# Shaping a nanobody against an MxaD family protein

This site on an MxaD family protein from a Cellvibrionales bacterium poses a mixed chemical problem. A binder has to cover methionines, isoleucines and aromatic rings while also accommodating acidic side chains, serines and the polar backbone of loops. The structures and binding outcomes described here were all computed predictions, not measurements.

Target sequence: MVELTVIRNISASIDTVWAVLDDYGNLSWIPGADNVEVIGEGVGMTRRLHMPGLDSPIDETLTAKDIAAKTFSYTIPKNAVIPFDDYNATVSVTGDGGSATVNWYCSFDQGDVPEADAKSMIEGSYTMMLDALADKLEA

Starting nanobody sequence: EVQLVESGGGLVQAGESLRLSCAASGSISSGNIMGWYRQPPGKQREGVAAISPSGSTTYAESVKGRFAISKANAKNTVYLQMNSLRPEDTAVYYCKVTGFMFEYWGQGTQVTVSS

Modelled complex:
């Protein structure tokens, strides 16, 4: 079991940041995530990502959401693309009236991937996505 | 958007060396797997070499001992040193980055090895 957290402060209100993240099936804020299918609604819904160059889509299934606490959790079911098992993530937004802090936590089994490489890959991906979110909302 | 630009390909004689470079946009080489693939004429694309974020390397058996992958994270560039080239190494060589939930390919550079 490997755990990690990426934290990003964004100079925008909590409600502004949450509104983007709360729209679970809309990943237009992530560069390269242009082909997303939405299956279902509410808890249990899946966003299915068709990434260029990958043979199989990546499904991300919403497992929990608390609008008052501004948090949600999702899992990535076993697939042919991601070498990690039992991936679970939780995204939350906190802060004050002028800025927001996004906390992106995950846990997973790294399989045969060395722990340092697995952490580096996920931290890099989360950081890139949160930088894109900040660029969108601070502009 | 990640862009990968290969360079260093060309025509060489068997037994000679060539060094390929792949310049990536952004700071992408330090946190992701960087790799080289090749597509020989009339054949499927095949893996050649890969280097992990921590610097661990892997090679196809057909190139082991002749090819060396390396990277310069400060330049966001990955390299493939190809020594003792053979006619069967003739292919379009592609750079690839593999990250968590994304994969990008370069456009490729032609390597031709004459006997």
């Amino acid at each position: 079991m490997v755990e990690l957290t990426v934290i990003r402060n964004i100079s925008a209100s909590i409600d502004t940041v949450w509104a983007v993240l709360d729209d679970y099936g809309n990943l237009s804020w992530i560069p390269g995530a242009d082909n997303v299918e939405v299956i279902g609604e509410g808890v249990g819904m899946t966003r299915r990502l068709h990434m260029p160059g990958l043979d199989s889509p990546i499904d991300e299934t919403l497992t929990a959401k608390d609008i008052a606490a501004k948090t949600f959790s999702y899992t990535i079911p076993k697939n042919a693309v991601i070498p990690f098992d039992d991936y679970n993530a939780t995204v939350s937004v906190t802060g004050d009236g002028g800025s927001a802090t996004v906390n992106w936590y995950c846990s997973f089994d790294q399989g045969d991937v060395p722990e340092a490489d697995a952490k580096s890959m996920i931290e890099g991906s989360y950081t890139m996505m949160l930088d894109a979110l900040a660029d969108k909302l601070e502009a | 958007e990640v862009q990968l630009v290969e360079s260093g390909g060309g025509l060489v004689q068997a037994g000679e060396s060539l060094r390929l470079s792949c310049a990536a946009s952004g700071s992408i080489s330090s946190g992701n797997i960087m790799g080289w693939y090749r597509q020989p004429p009339g054949k499927q694309r095949e893996g050649v070499a890969a280097i992990s974020p921590s610097g661990s390397t892997t090679y196809a058996e057909s190139v082991k001992g002749r090819f060396a992958i390396s990277k310069a994270n400060a330049k966001n560039t990955v390299y493939l040193q190809m020594n003792s080239l053979r006619p069967e190494d003739t292919a379009v060589y592609y750079c690839k980055v593999t990250g968590f939930m994304f994969e990008y390919w370069g456009q490729g550079t032609q390597v031709t090895v004459s006997s």

Numbering runs sequentially along each chain, without an antibody scheme. Target residues are always identified as such, and all others belong to the nanobody.

All three binding loops took part in the starting model. In CDR1, Ile33 rested on target Met121, part of a helix. In CDR2, Ser52 and Ser54 hydrogen-bonded to target Asp117 on that helix, with Pro53 packed alongside. In CDR3, Phe100 lay among target Ile82, Phe84, Tyr87, Ile122 and Ser125, while residues 101 to 103 covered neighbouring surface. This design was the first lead.

## CDR1 and CDR2 along the target helix

The first mutant, Ser52Gly in CDR2, outperformed the starting design in silico by a wide margin and became the current lead. Removing the hydroxyl cost a hydrogen bond to target Asp117, but Ser56 formed one instead, and Ser29 settled against target Met128. Glycine may have let the loops adjust, although these contacts did not fully explain so large a gain.

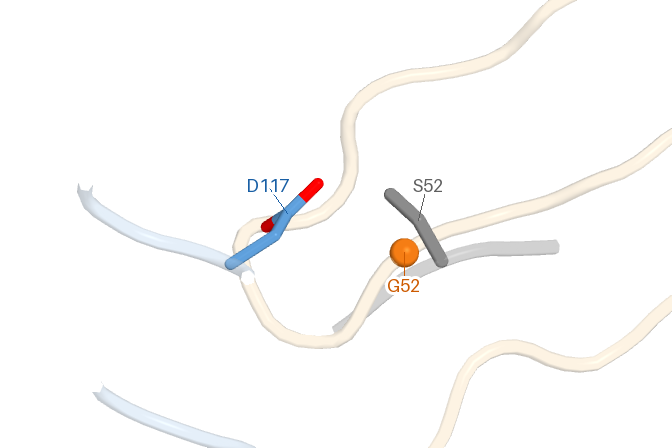
Ser52Gly beside target Asp117, with the old side chain in gray, the new one in orange and target residues in blue. Throughout, dashed lines are the polar contacts of just the one model drawn; the description keeps to bonds found in a majority of the models.

Combining Ser30Leu and Ile33Phe in CDR1 with Pro53Ala and Ser54Gly in CDR2 made predicted binding far weaker. The original residues had lined the helix, with Ile33 on target Met121 and both Pro53 and Ser54 on target Asp117. The mutant could not be placed reliably, and no single replacement could be blamed.

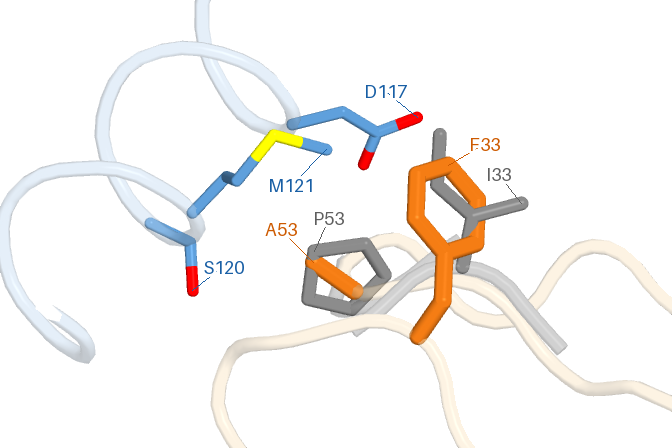
Pro53Ala and Ile33Phe with target Asp117, Ser120 and Met121.

A mutant carrying Ile28Val, Ser29Leu and Ser30Tyr in CDR1, plus Ser56Arg in CDR2, greatly underperformed the current lead in silico. It altered the serines that had recently engaged target Met128 and Asp117. Its binding geometry was too uncertain to show what the larger side chains did.

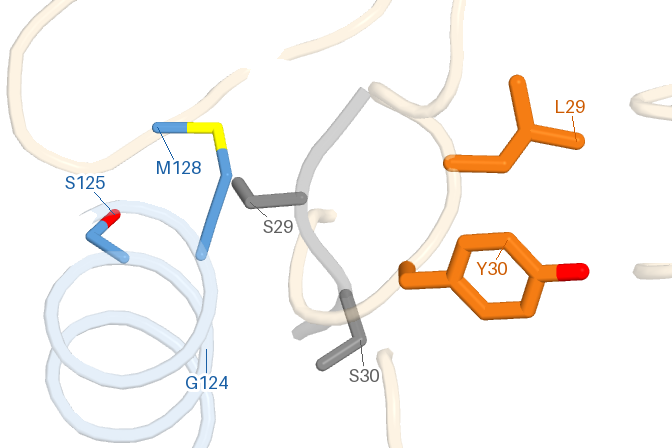
Ser30Tyr and Ser29Leu near target Gly124, Ser125 and Met128.

With Gly31Ala, Gly52Ser, Phe102Ile and Tyr104Arg, spread over all three loops, predicted binding was weaker. Ala31 made a backbone hydrogen bond with target Met121, which Phe100 also reached, and Ser52 regained target Asp117. However, Ser29 and Ser56 lost their contacts, Ile102 found no stable partner, and position 104 still only grazed target Pro52. New hydrogen bonds did not guarantee a net gain.

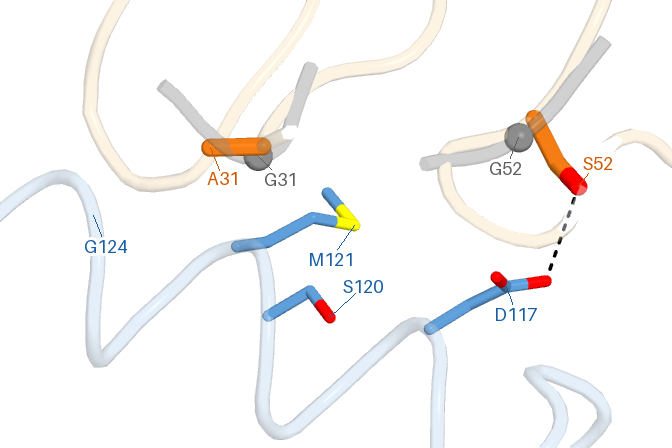
Gly31Ala and Gly52Ser with target Asp117, Ser120, Met121 and Gly124.

## The CDR3 patch and the neighbouring helix

Phe102Arg in CDR3 gave stronger predicted binding and was carried forward. In the current lead, the phenylalanine had only brushed target Leu54. Arginine hydrogen-bonded to the backbone of target Pro31 and lay against target Met51 and Met128, while Met101 gained packing against target Ile82. Its hydrocarbon stem and polar tip probably suited a spot where methionines adjoin a backbone carbonyl.

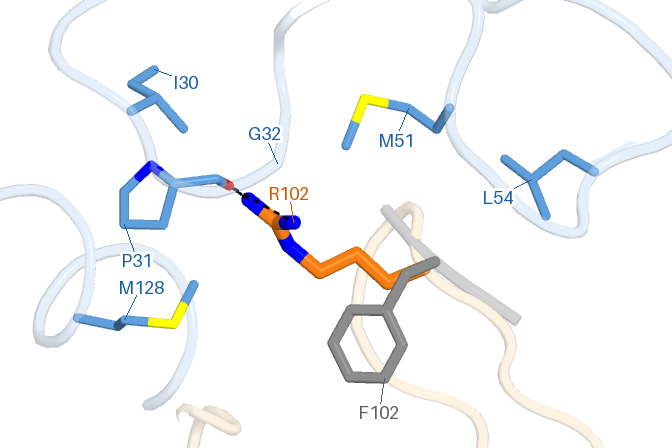
Phe102Arg among target Pro31, Met51, Leu54 and Met128.

Ser54Thr in CDR2 left predicted binding essentially unchanged, so the current lead stood. Threonine preserved the backbone and side-chain hydrogen bonds to target Asp117 and added packing against target Ala116 and Asp117. Its extra methyl group seemed to fit without contributing much.

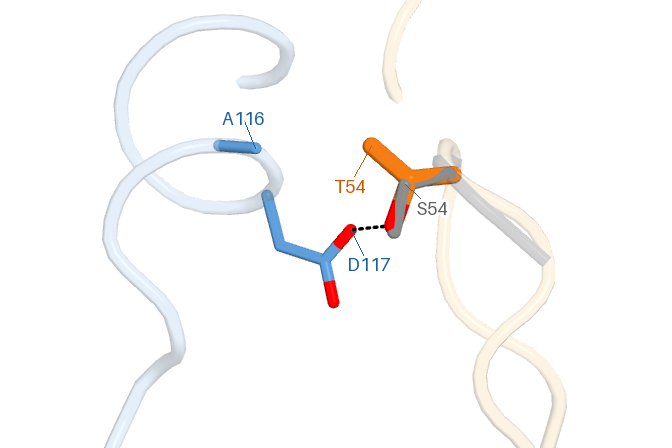
Ser54Thr beside target Ala116 and Asp117.

The CDR1 replacement Gly31Asp underperformed heavily in silico. Glycine had lightly touched target Ser120 and Met121. Aspartate packed against target Ser120 and hydrogen-bonded to it, but Ser29 came away from target Met128. A charged side chain so near the helix may have disturbed the loop or been costly to strip of water.

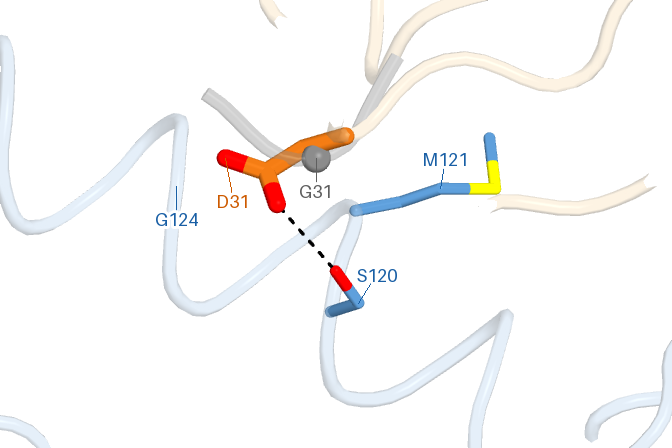
Gly31Asp with target Ser120, Met121 and Gly124.

Phe100Trp in CDR3 performed about level with the current lead in silico and was not adopted. Tryptophan kept the phenylalanine's contacts and also reached target Ile76 and Met121. This largely hydrophobic pocket apparently had room for a bigger ring, but offered no clear reward for it.

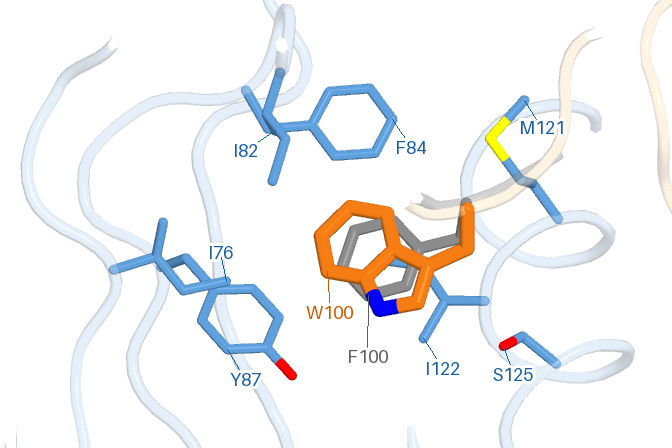
Phe100Trp among target Ile76, Ile82, Phe84, Tyr87, Met121 and Ile122.

Arg102Leu weakened predicted binding. CDR3 lost the hydrogen bond to target Pro31 and the packing against target Met51 and Met128. Leucine held no lasting contact, although Phe100 picked up target Met121. Hydrophobicity alone therefore seemed a poor substitute for arginine's reach and polar tip.

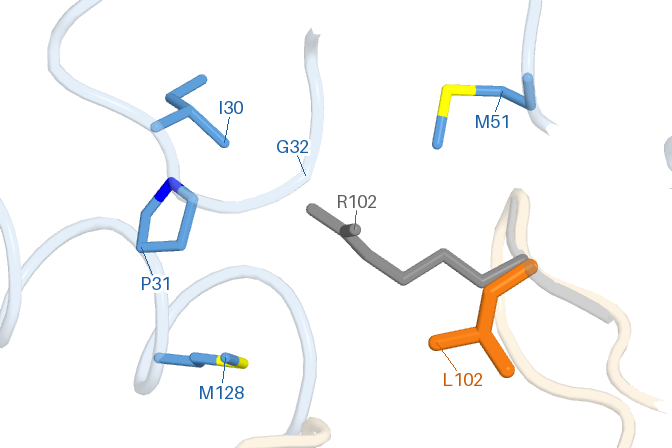
Arg102Leu near target Pro31, Met51 and Met128.

For Thr98Trp, near the start of CDR3, predicted binding was much weaker. Threonine had only skimmed target Met121, and the mutant yielded no dependable arrangement on the target. One plausible reading is that there was too little room here for an indole ring.

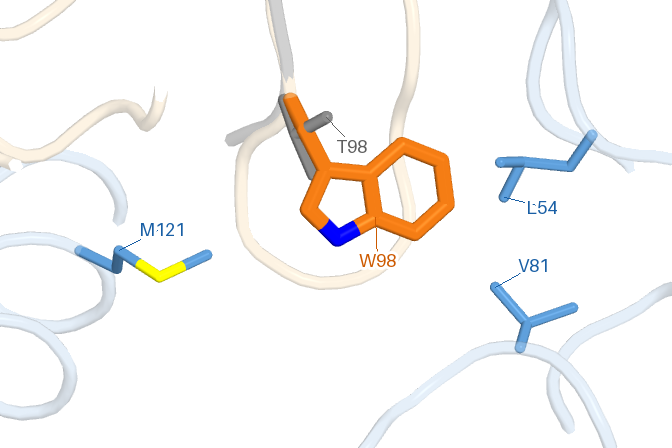
Thr98Trp laid onto the earlier design's pose, with target Leu54, Val81 and Met121.

## Across the interface from CDR1 to CDR3

Pairing Ser29Pro in CDR1 with Gly52Ser in CDR2 outperformed the current lead in silico, and both replacements were kept. Proline lay against target Met128, as serine had, and Ser52 took back the hydrogen bond to target Asp117 from Ser56. Phe100 gained target Met121, and Glu103 shifted from target Leu54 to Gly53. Proline's rigid, nonpolar ring may suit the methionine, but its effect was not isolated. The best choice at position 52 appeared to depend on its surroundings.

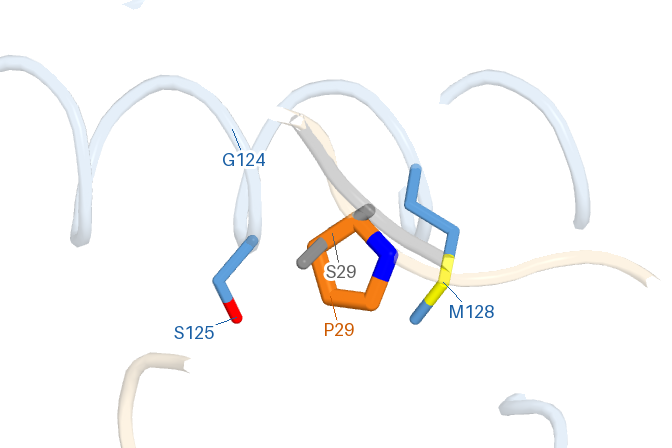
Ser29Pro beside target Gly124, Ser125 and Met128.

Predicted binding became far weaker with Phe100Tyr in CDR3. The nanobody adopted a different pose, in which tyrosine hydrogen-bonded to target Glu60 and, through its backbone, to target Ser125. The ring lay against target Glu60, Ile76 and Ile82, having left target Phe84, Tyr87, Met121 and Ile122. Since the larger tryptophan had been tolerated, the hydroxyl was a likelier cause than size.

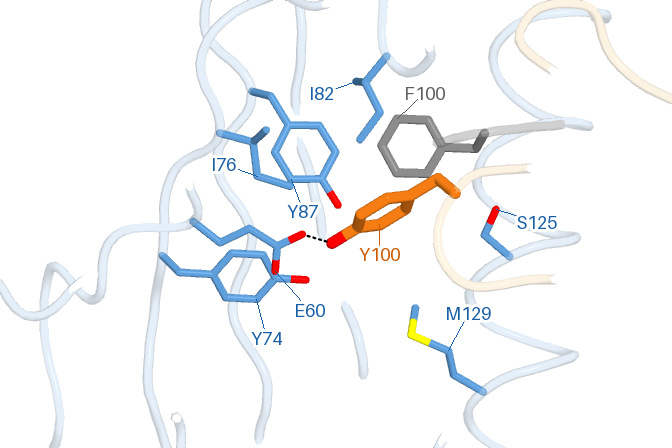
Phe100Tyr with target Glu60, Ile76, Ile82, Tyr87 and Ser125.

Asn32Val in CDR1, Ser54Thr and Ser56Thr in CDR2, and Glu103Ala in CDR3 together strengthened predicted binding, and this mutant became the current lead. Ala103 kept a backbone-to-backbone hydrogen bond with target Pro52 and added one with target Gly53. Thr54 again packed against target Ala116, Thr56 grazed target Asp117, and position 32 still had no steady partner. Arg102 lost target Met51. The added backbone pairing might have helped, but credit could not be assigned, and Ser54Thr alone had been neutral.

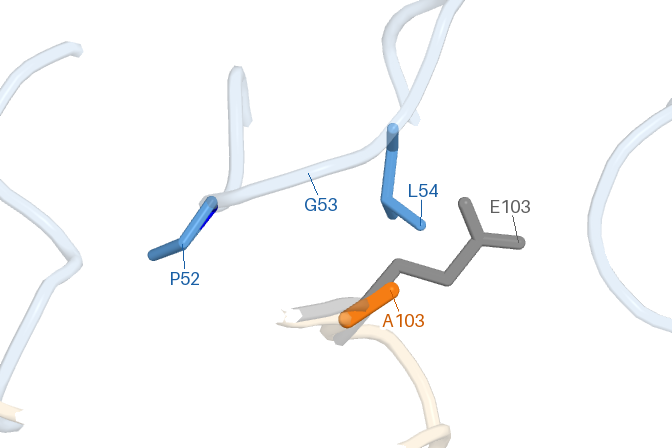
Glu103Ala alongside target Pro52, Gly53 and Leu54.

The mutant with Ser27Ala, Pro29Ser and Gly31Asp in CDR1 and Arg102Val in CDR3 underperformed sharply in silico. Positions 29 and 102 both lost their packing against target Met128, which position 27 still only brushed. Val102 reached target Met51 but made no hydrogen bond to target Pro31, and Phe100 lost target Met121. Asp31 again bonded to target Ser120 and, given its earlier result alone, probably contributed to the decline.

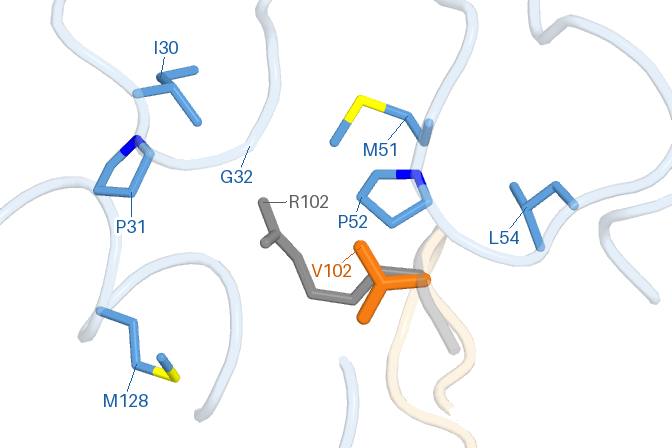
Arg102Val near target Pro31, Met51 and Met128.

## Small residues facing the helix

Pro53Thr in CDR2 underperformed the current lead in silico. Proline had fitted against target Asp117 and Ser120, whereas threonine made only glancing contact with them. The ring probably supplied both a compact packing surface and a restraint on the loop's shape.

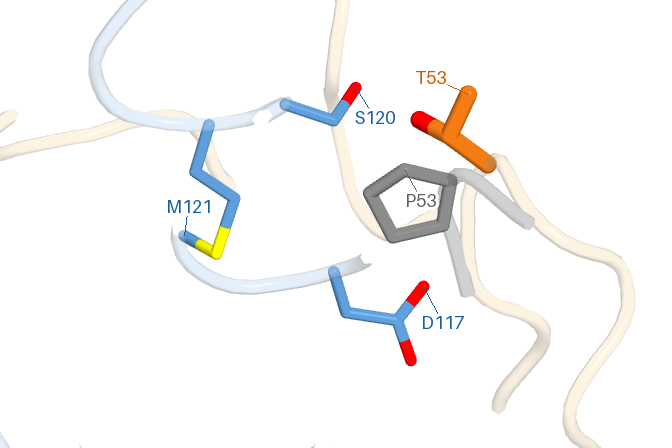
Pro53Thr with target Asp117, Ser120 and Met121.

At the next position, Thr54Pro left predicted binding much weaker. The hydrogen bonds to target Asp117 disappeared, as did the packing against target Ala116, leaving only a light touch on the aspartate. Proline has neither a backbone NH nor a hydroxyl, which likely explains why it could not stand in for serine or threonine.

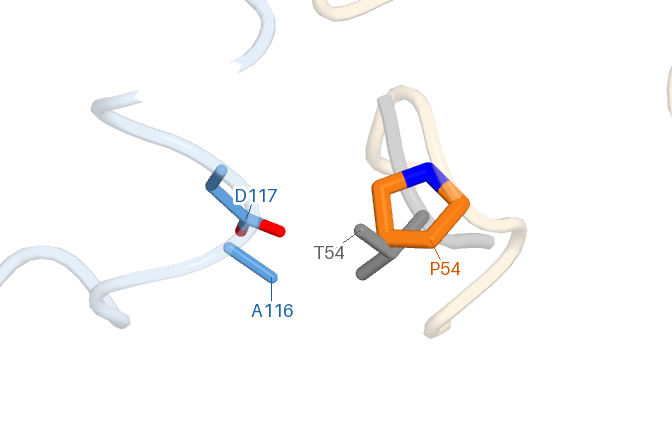
Thr54Pro beside target Ala116 and Asp117.

Gly31Ile in CDR1 underperformed by a large margin in silico. Glycine had sat lightly against target Ser120 and Met121, but no trustworthy pose emerged with isoleucine. Poor results with both a charged and a nonpolar residue suggested a need for glycine's small size or backbone freedom.

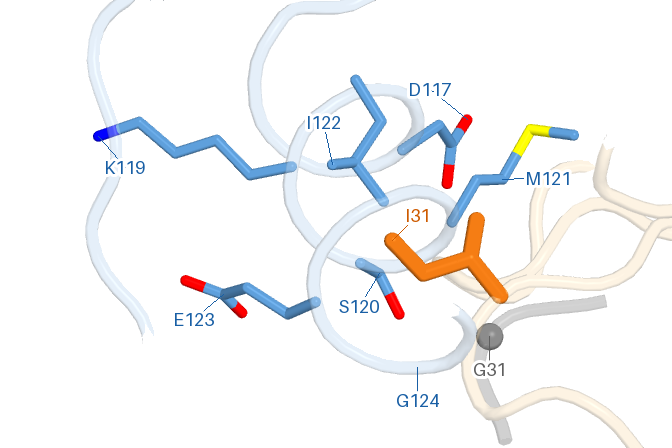
Gly31Ile laid onto the earlier design's pose, with target Asp117, Ser120, Met121 and Gly124.

Ser30Phe, also in CDR1, made no appreciable difference to predicted binding and was not kept. Serine had skimmed the helix, while phenylalanine lay against target Glu123, Gly124 and Thr127. This position apparently had room for bulk, though the extra contact brought no evident benefit.

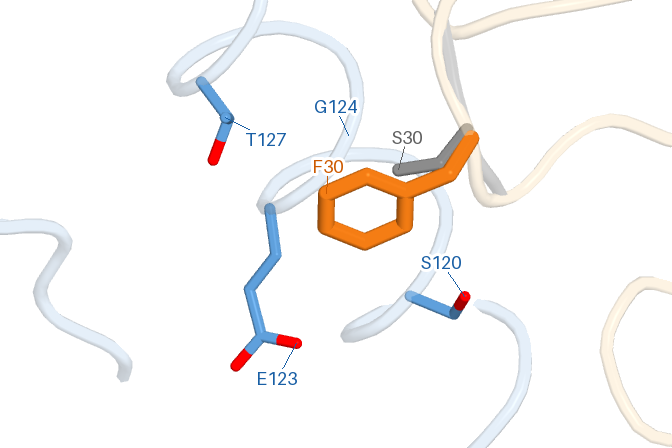
Ser30Phe near target Ser120, Glu123, Gly124 and Thr127.

## The whole interface

The best design overall carried Ser29Pro, Asn32Val, Ser54Thr, Ser56Thr, Phe102Arg and Glu103Ala, with position 52 back at its original serine. It far outperformed the starting nanobody in silico, and its interface was predicted with confidence.

Final nanobody sequence: EVQLVESGGGLVQAGESLRLSCAASGSIPSGVIMGWYRQPPGKQREGVAAISPTGTTTYAESVKGRFAISKANAKNTVYLQMNSLRPEDTAVYYCKVTGFMRAYWGQGTQVTVSS

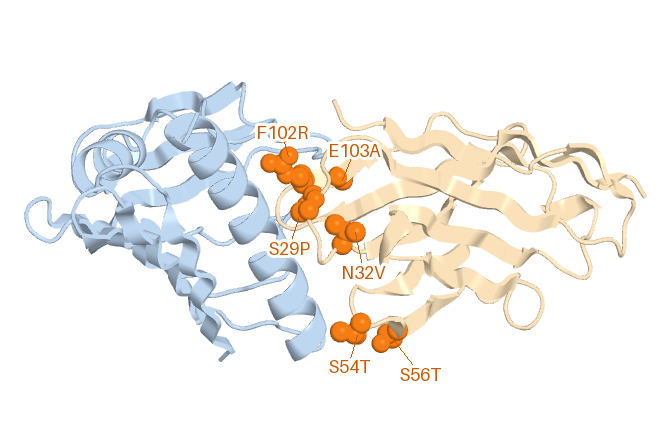
The final complex, with the target in pale blue, the nanobody in pale orange and side chains that differ from the start as orange spheres.

In CDR3, the predictions favored phenylalanine or tryptophan at position 100, in the pocket around target Ile82, Phe84, Tyr87 and Ile122. Beside it, Met101 covered target Ile58 and Ile82, though it was never varied. Position 102 did best with arginine, which combined packing against target Met128 with a hydrogen bond to target Pro31. Alanine sufficed at 103, where the backbone paired with target Pro52 and Gly53.

Along the helix, the predictions favored Pro53 followed by serine or threonine, whose NH and hydroxyl could engage target Asp117 alongside Ser52. The best design also placed nonpolar Pro29 and Ile33 against target Met128 and Met121, respectively, although neither was tested alone.

The predictions argued against replacing Gly31, and against threonine at 53, proline at 54, tryptophan at 98, tyrosine at 100 and aliphatic residues at 102. Overall, they favored covering the hydrophobic patches and keeping donors on the target's aspartate and loop backbone, while extra contact alone earned little.